# Nanobody design against N-(5'-phosphoribosyl)anthranilate isomerase

Target, bacterial N-(5'-phosphoribosyl)anthranilate isomerase: MTKVKICGLRTLEDVAAANVCLPDYIGFVFAEKSKRKIDRATAAQLKGKLSEEIQAVGVFVNQSIQDIVDLCNQNVIDVIQLHGEEDERFIQQLKERLPNPIIKAIPVGKTIFKQSEKADFLLFDTATVERGGSGKTFDWKLLSNEQEKPYFLAGGLTTENVTQAVSTLHPYCVDVSSGVETAGKKDQEKMKRFVKLVQEATK

Starting nanobody, numbered sequentially along the chain: QVQLQESGGGLVQPGGSLRLSCAASGDISSLNVMGWYRQSPGKQRELVATILDTGSTRHVYSVKGRFTISRENAKNAWYLQMNSLKPEDTGVYYCHARKFGSGESWGQGTQVTVSS

Co-folded model of the target and the binder:
Amino acid sequence: MTKVKICGLRTLEDVAAANVCLPDYIGFVFAEKSKRKIDRATAAQLKGKLSEEIQAVGVFVNQSIQDIVDLCNQNVIDVIQLHGEEDERFIQQLKERLPNPIIKAIPVGKTIFKQSEKADFLLFDTATVERGGSGKTFDWKLLSNEQEKPYFLAGGLTTENVTQAVSTLHPYCVDVSSGVETAGKKDQEKMKRFVKLVQEATK
Amino acid sequence: QVQLQESGGGLVQPGGSLRLSCAASGDISSLNVMGWYRQSPGKQRELVATILDTGSTRHVYSVKGRFTISRENAKNAWYLQMNSLKPEDTGVYYCHARKFGSGESWGQGTQVTVSS
């Protein structure tokens, strides 16, 4: 069954909407240059209001290992998503200290060059200068049904394309951010629609 | 929250083997993380091995190749097979479980002593 991640939650309204539609995951973005960045104190507050059925993913770009460890130990996040240049040694160092699952983002341009052996999950995202969140899809033919490691499919997903993505690729999880927003804010009706479409496509 | 109980600790000579068991009070198929920690005398509790709900296993560097974590969902249990034991492995071993959103559970601990 394909799971759903809704990334870039920033407000209590976003959390309330997530609690209604119950995605499997939500994302808190800690990356300094992100439009959707929140700070640790806000993330802790939001985590406290999040349904127990939803896992919180922390999204990082080249963050220090100690900062990630602190967020995990304080139960601010459940899952670690590395969206920068973090290498296999960085991942191994996290694994020595934390049991939390680790997602490694893999940018997809014309080809897929580098994957991770040590990450628990991969996340395939459209390669851009801005490191995801561009709203564009990549060529899904670059992924085959023979991808061995479970993966999150990201990059340009919307209610208009997600059924095809799920039916074609059968990913472990689909990840959406701007595709469920209106005027830069999470839109509860789009979120509900997105979750429902994934559930229907998985049947 | 599940309740956890360790067993299988004891005294063993260097180079020997032990198998630790963690019995859970409920269905472990809903847990996200199952694992083992240890606490050596005078030190903080440290991670030893983890198994995720996906079946993926991890072992910290100091035990890799000597210890193996495994689980049996049908028995609501997971295990730590410990081979080639060294005096440095002496400590109290705790099983650990976490369901994200609901929190974590710890066992009471079982003593492992590696000594001549």

All structures and outcomes here were computed rather than measured, and real binding may differ.

## Design 1: T57A + F100K

Together, these mutations ranked higher than the starting nanobody and became the running best. In the binder's CDR3, Phe100 had rested against target Gln55, Asp78 and Pro101. Lys100 kept only the Gln55 contact and came near the like-charged target Lys3. Elsewhere, binder Asn32 gained a hydrogen bond to Gln55, while binder Val33 and Leu47 reached target Pro101 and Pro99, respectively.

CDR2 position 57 made no lasting contact as either threonine or alanine. The nanobody may have settled more closely overall, but neither mutation could be credited alone.

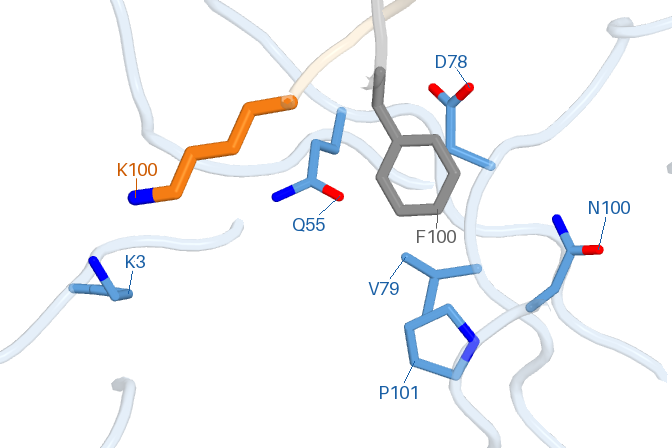
F100K beside target Lys3, Gln55, Asp78 and Pro101, with the old side chain gray, the new one orange and target residues blue. These views use one predicted model apiece and draw its polar contacts as dashes; the description keeps to bonds found in a majority of the models.

## Design 2: R58P

Computed binding fell sharply, and the nanobody could not be placed reliably. Binder Arg58, in CDR2, had hydrogen-bonded to the backbone of target Leu98, Pro99 and Asn100 and formed a salt bridge with Asp120, while lying against the like-charged Lys95. Proline has no hydrogen-bond donor and restricts the backbone, either of which could explain the loss.

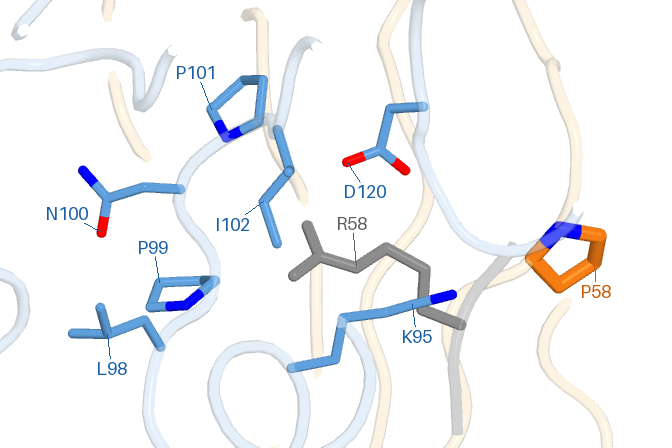
R58P overlaid on the earlier pose, with target Lys95, Leu98, Pro99, Asn100 and Asp120.

## Design 3: R98G + S102A

This CDR3 pair ranked far lower than the running best and gave no dependable binding position. Binder Arg98 had formed a salt bridge with target Asp78, whereas binder Ser102 only grazed target Glu52. Losing the charge pair seemed the likelier cause, although the mutations were not separated.

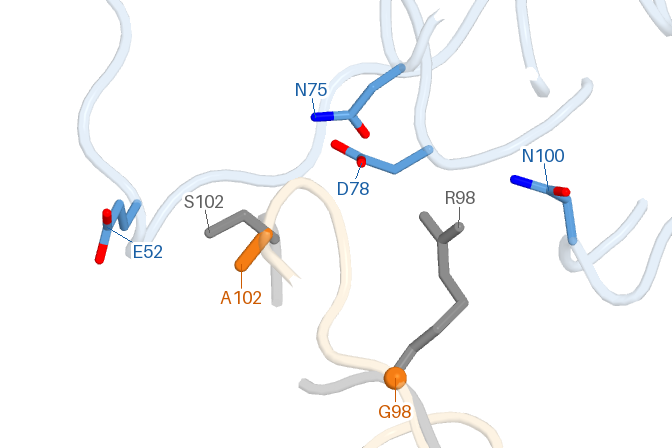
R98G + S102A overlaid on the earlier pose, with target Glu52, Asn75 and Asp78.

## Design 4: R58F

Phenylalanine at binder position 58 was predicted to impair binding severely, leaving the complex uncertain. Its ring could supply neither arginine's hydrogen bonds to the target backbone nor the salt bridge with target Asp120. Taken with the proline result, this suggested that the site needed a polar partner, for which hydrophobic bulk was a poor substitute.

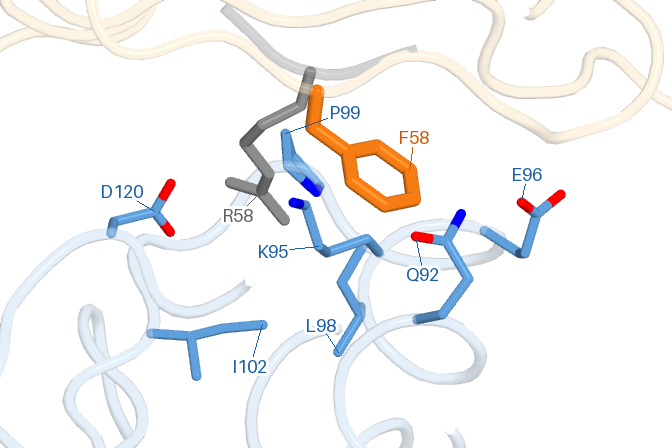
R58F overlaid on the earlier pose, with target Lys95, Leu98, Pro99 and Asp120.

## Design 5: S56F

Computed binding went down steeply. Binder Ser56, in CDR2, had made a hydrogen bond to target Asp120, and Phe56 simply leaned against that residue. A large, rigid ring was probably a poor neighbor for the carboxylate, which it could shield from water without offering a hydrogen bond in return.

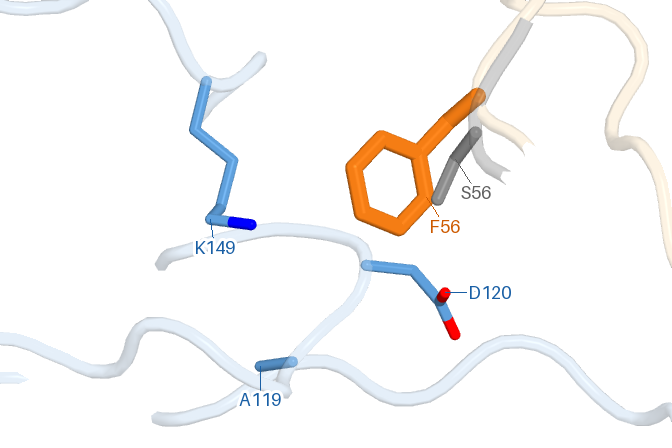
S56F with target Ala119, Asp120 and Lys149.

## Design 6: S102G

This mutation was predicted to improve binding and was carried forward into the running best. Binder Ser102 had only brushed target Glu52, but Gly102 made a backbone hydrogen bond to target Asp78. Its neighbor, binder Gly101, also gained a backbone hydrogen bond, to target Lys47. Glycine has no side chain and can adopt unusual backbone angles, which probably let this stretch of CDR3 approach the target with its main chain.

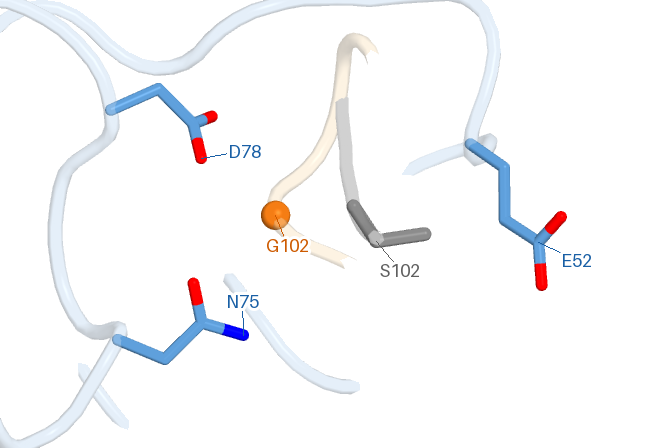
S102G with target Glu52, Asn75 and Asp78.

## Design 7: T50L

The design ranked much lower, with no trustworthy model of the complex. Binder Thr50, in CDR2, had sat against target Pro99. Leucine is chemically suited to a proline ring, but it reaches farther than threonine and may have crowded a fit that was already close.

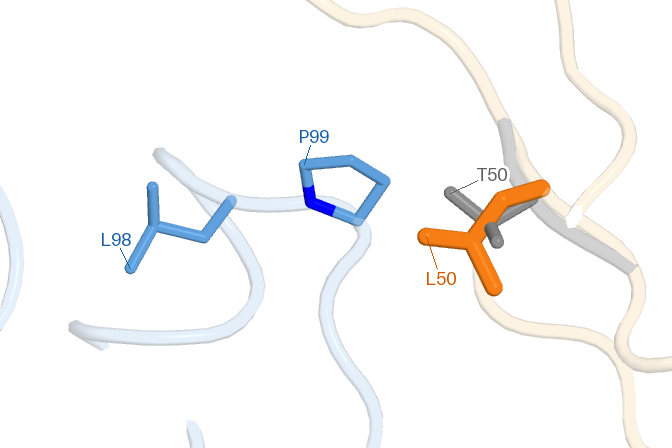
T50L overlaid on the earlier pose, with target Leu98 and Pro99.

## Design 8: S56I

Computed binding stayed about level, and the running best kept its serine. In that design, binder Ser56 made only marginal contact with target Asp120, while Ile56 lay against both Asp120 and Pro150. The extra contact brought no clear gain. Since isoleucine was tolerated, the earlier cost of phenylalanine may have owed more to size or shape than to the missing hydroxyl.

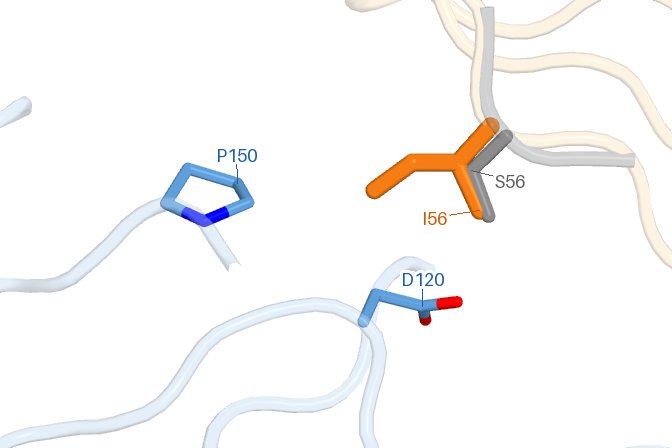
S56I with target Asp120 and Pro150.

## Design 9: R98Y

Tyrosine at binder position 98 sent computed binding far down, and the nanobody's placement became unreliable. The mutation removed the salt bridge between Arg98 and target Asp78. Tyrosine is large and can form hydrogen bonds, but it is uncharged. With nothing else altered, the result pointed to a need for arginine's positive charge or its flexible reach.

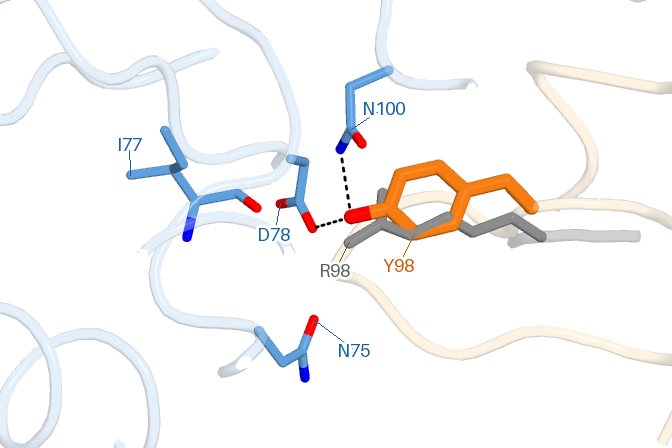
R98Y with target Asn75, Ile77, Asp78 and Asn100.

## Design 10: K100D

A large drop in rank followed, and no convincing complex emerged. Binder Lys100 had rested against target Gln55. Aspartate is shorter and puts a negative charge into a loop that faced the acidic target residues Glu52 and Asp78. Repulsion, lost contact with Gln55 or both could have been responsible.

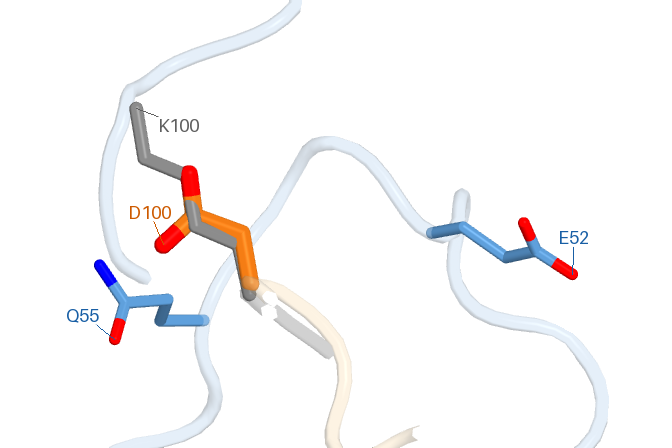
K100D overlaid on the earlier pose, with target Glu52 and Gln55.

## Design 11: G101I

This mutation was predicted to impair binding greatly, and the binding position was left in doubt. Binder Gly101 had hydrogen-bonded through its backbone to target Lys47. Isoleucine is bulky, nonpolar and branched next to the backbone, so it may have kept CDR3 from settling against this charged surface.

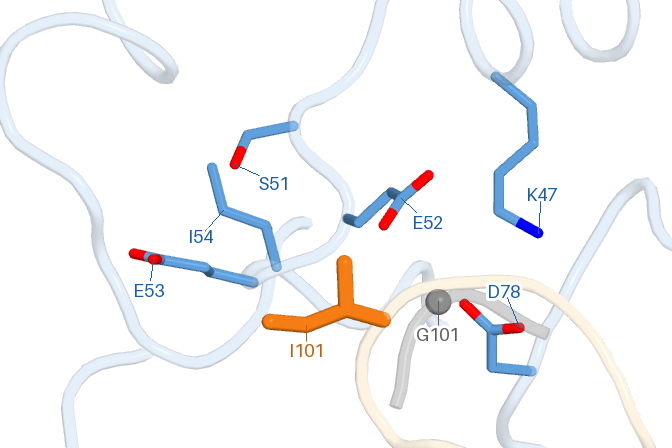
G101I overlaid on the earlier pose, with target Lys47, Glu52, Glu53 and Asp78.

## Design 12: G101E + G102L

The pair ranked far below the running best and could not be positioned with confidence. Binder Gly101 and Gly102 had made backbone hydrogen bonds to target Lys47 and Asp78, respectively. Both replacements added bulk where the main chain came close to the target, and glutamate also brought negative charge toward an acidic patch. Either mutation might have caused the drop.

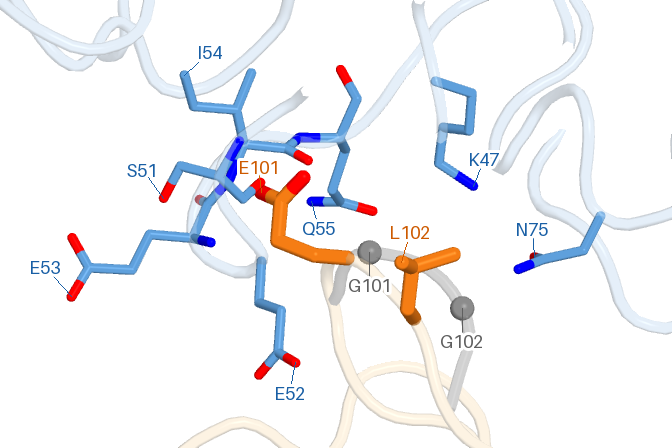
G101E + G102L overlaid on the earlier pose, with target Lys47, Glu52, Glu53 and Gln55.

## Design 13: R58N

Computed binding went up, making this the new running best. Binder Arg58 had hydrogen-bonded to the backbone of target Pro99 and Asn100 and paired with Asp120, but its positive charge lay close to target Lys95. Asn58 gave up those bonds, stayed against Lys95 and hydrogen-bonded to that residue's backbone instead. Binder Leu47 also lost its contact with target Pro99.

The salt bridge therefore appeared dispensable. Unlike proline or phenylalanine, the neutral amide could still bond to the target backbone, and it probably gained by removing the repulsion with Lys95.

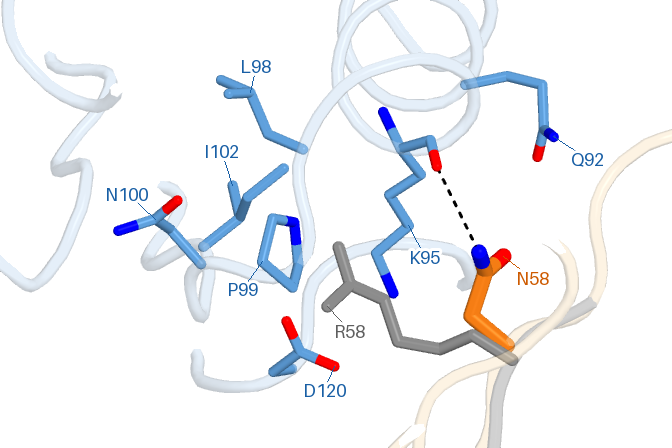
R58N with target Lys95, Pro99, Asn100 and Asp120.

## Design 14: G101P

Proline at binder position 101 ranked lower than the running best. It lay against target Glu52 in place of glycine's backbone hydrogen bond to target Lys47. Binder Arg98 also traded its salt bridge with target Asp78 for a hydrogen bond to target Asn100. The rigid ring may have pushed CDR3 into a less favorable shape.

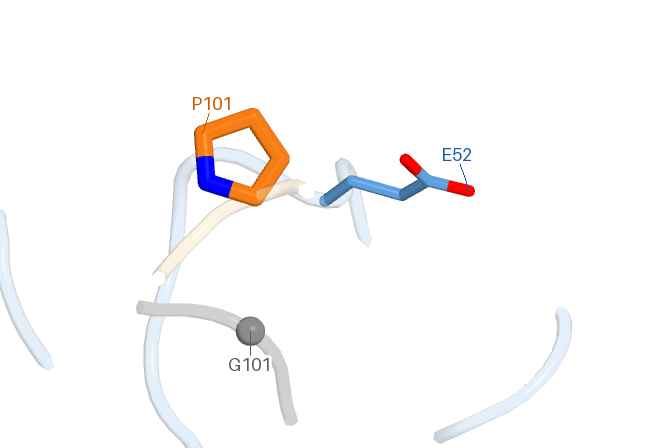
G101P with target Glu52, the old binder overlaid on the new pose.

## Design 15: R98P + G101T

Computed binding dropped heavily, and the nanobody took up a different position. Binder Arg98 had hydrogen-bonded to target Asn75, paired with Asp78 and rested on Pro99, whereas Pro98 lay against target Glu53 and Gln55. Binder Thr101 only skimmed Glu53, without glycine's bond to target Lys47. Removing arginine while stiffening the loop plausibly undid the CDR3 anchor, though each mutation's share was unknown.

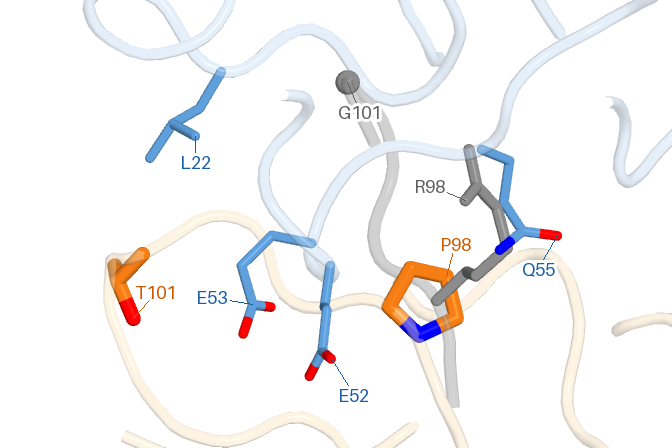
R98P + G101T with target Glu52, Glu53 and Gln55, the old binder overlaid on the new pose.

## Design 16: V33L + L52F

These mutations were predicted to impair binding substantially and yielded no reliable arrangement of the two proteins. Binder Val33, in CDR1, had fitted against target Pro99 and Pro101, and binder Leu52, in CDR2, against target Pro101 and Asp120. Both replacements were still hydrophobic but larger. As with T50L, there may have been too little room around the target's prolines, although one of the two mutations could have done all the damage.

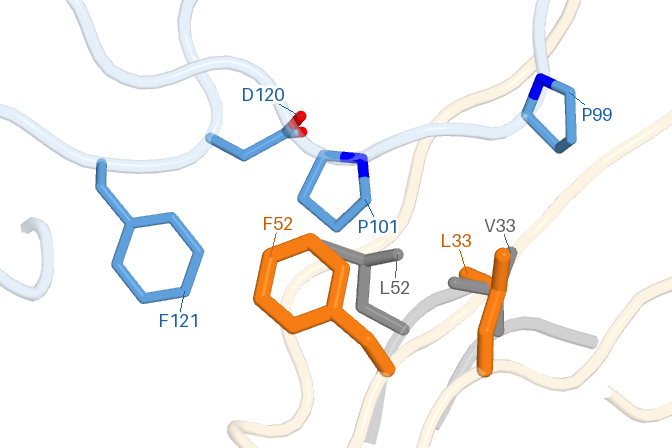
V33L + L52F with target Pro99, Pro101, Asp120 and Phe121.

## Design 17: G101N

The ranking was essentially unchanged, so glycine stayed in the running best. Binder Asn101 lay against target Glu52 without the backbone hydrogen bond to target Lys47, and binder Arg98 lost its salt bridge with target Asp78.

The contacts did not explain why this cost so little, since the same bonds were lost with proline. Asparagine is polar and adopts glycine-like backbone angles more readily than isoleucine or proline, so loop shape may have mattered more than any one bond.

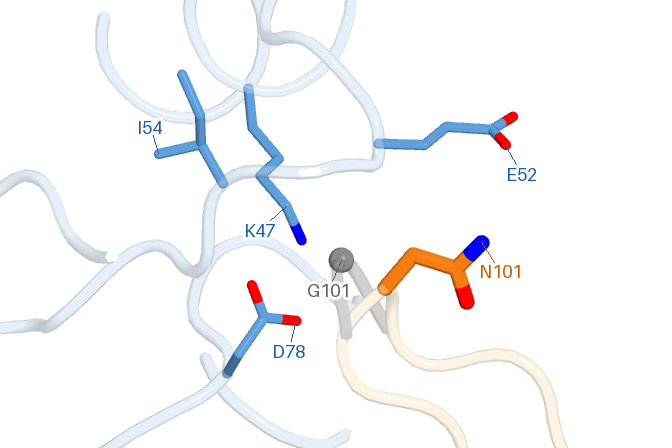
G101N with target Lys47, Glu52, Ile54 and Asp78.

## Design 18: S30R + R98L

This design ranked far lower, and the nanobody bound elsewhere on the modelled target. Binder position 30, in CDR1, had no stable contact as serine or arginine. Binder Leu98 lay against target Gln92 and Lys95, away from Arg98's partners Asn75, Asp78 and Pro99. The other replacements of Arg98 made R98L the likelier cause, but it was not tested alone.

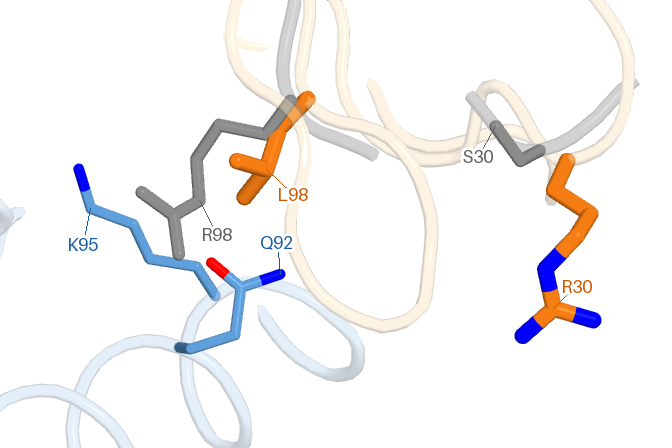
S30R + R98L with target Gln92 and Lys95, the old binder overlaid on the new pose.

## What the target wants from a binder

Design 13 was the best overall, carrying T57A + R58N + F100K + S102G. It ranked far higher than the starting nanobody, and its interface was predicted with confidence.

Final sequence: QVQLQESGGGLVQPGGSLRLSCAASGDISSLNVMGWYRQSPGKQRELVATILDTGSANHVYSVKGRFTISRENAKNAWYLQMNSLKPEDTGVYYCHARKKGGGESWGQGTQVTVSS

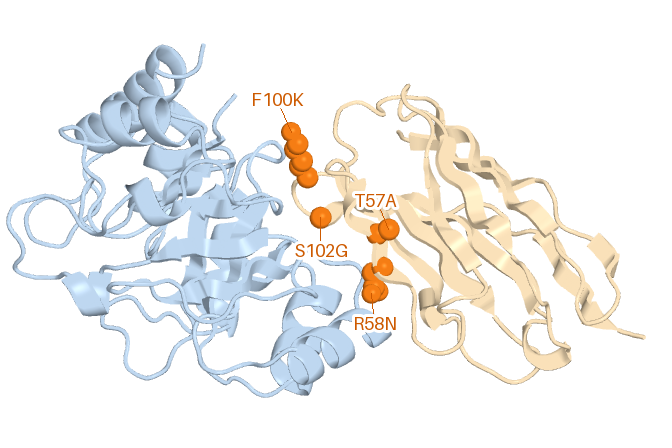
The final complex, with the target pale blue, the binder pale orange and side chains that differ from the start as orange spheres.

The predictions favored modest side chains around target Pro99 and Pro101, supplied by binder Val33, Thr50 and Leu52. Enlarging these, alone at position 50 or together at 33 and 52, was costly. Beside target Lys95, binder position 58 did best with a neutral hydrogen-bonding asparagine and poorly with proline or phenylalanine. Near target Asp120, binder position 56 accepted serine or isoleucine but not phenylalanine.

In CDR3, the predictions favored Arg98 facing target Asn75 and Asp78. Every design that replaced it ranked far lower, even though its salt bridge was not always required. Binder position 100 was well served by lysine against target Gln55 and badly by aspartate. Glycines at binder positions 101 and 102 allowed backbone bonds to target Lys47 and Asp78, with asparagine tolerated at 101.

Other binder contacts were never tested by mutation: Asn32 with target Gln55, Leu47 with target Leu98, Thr54 with target Phe121, and Val60 and Tyr61 with target Glu96. Overall, the predictions favored a compact fit over the target's prolines and a flexible, positively charged CDR3, avoiding added bulk at close contacts and acidic or stiffening residues in that loop.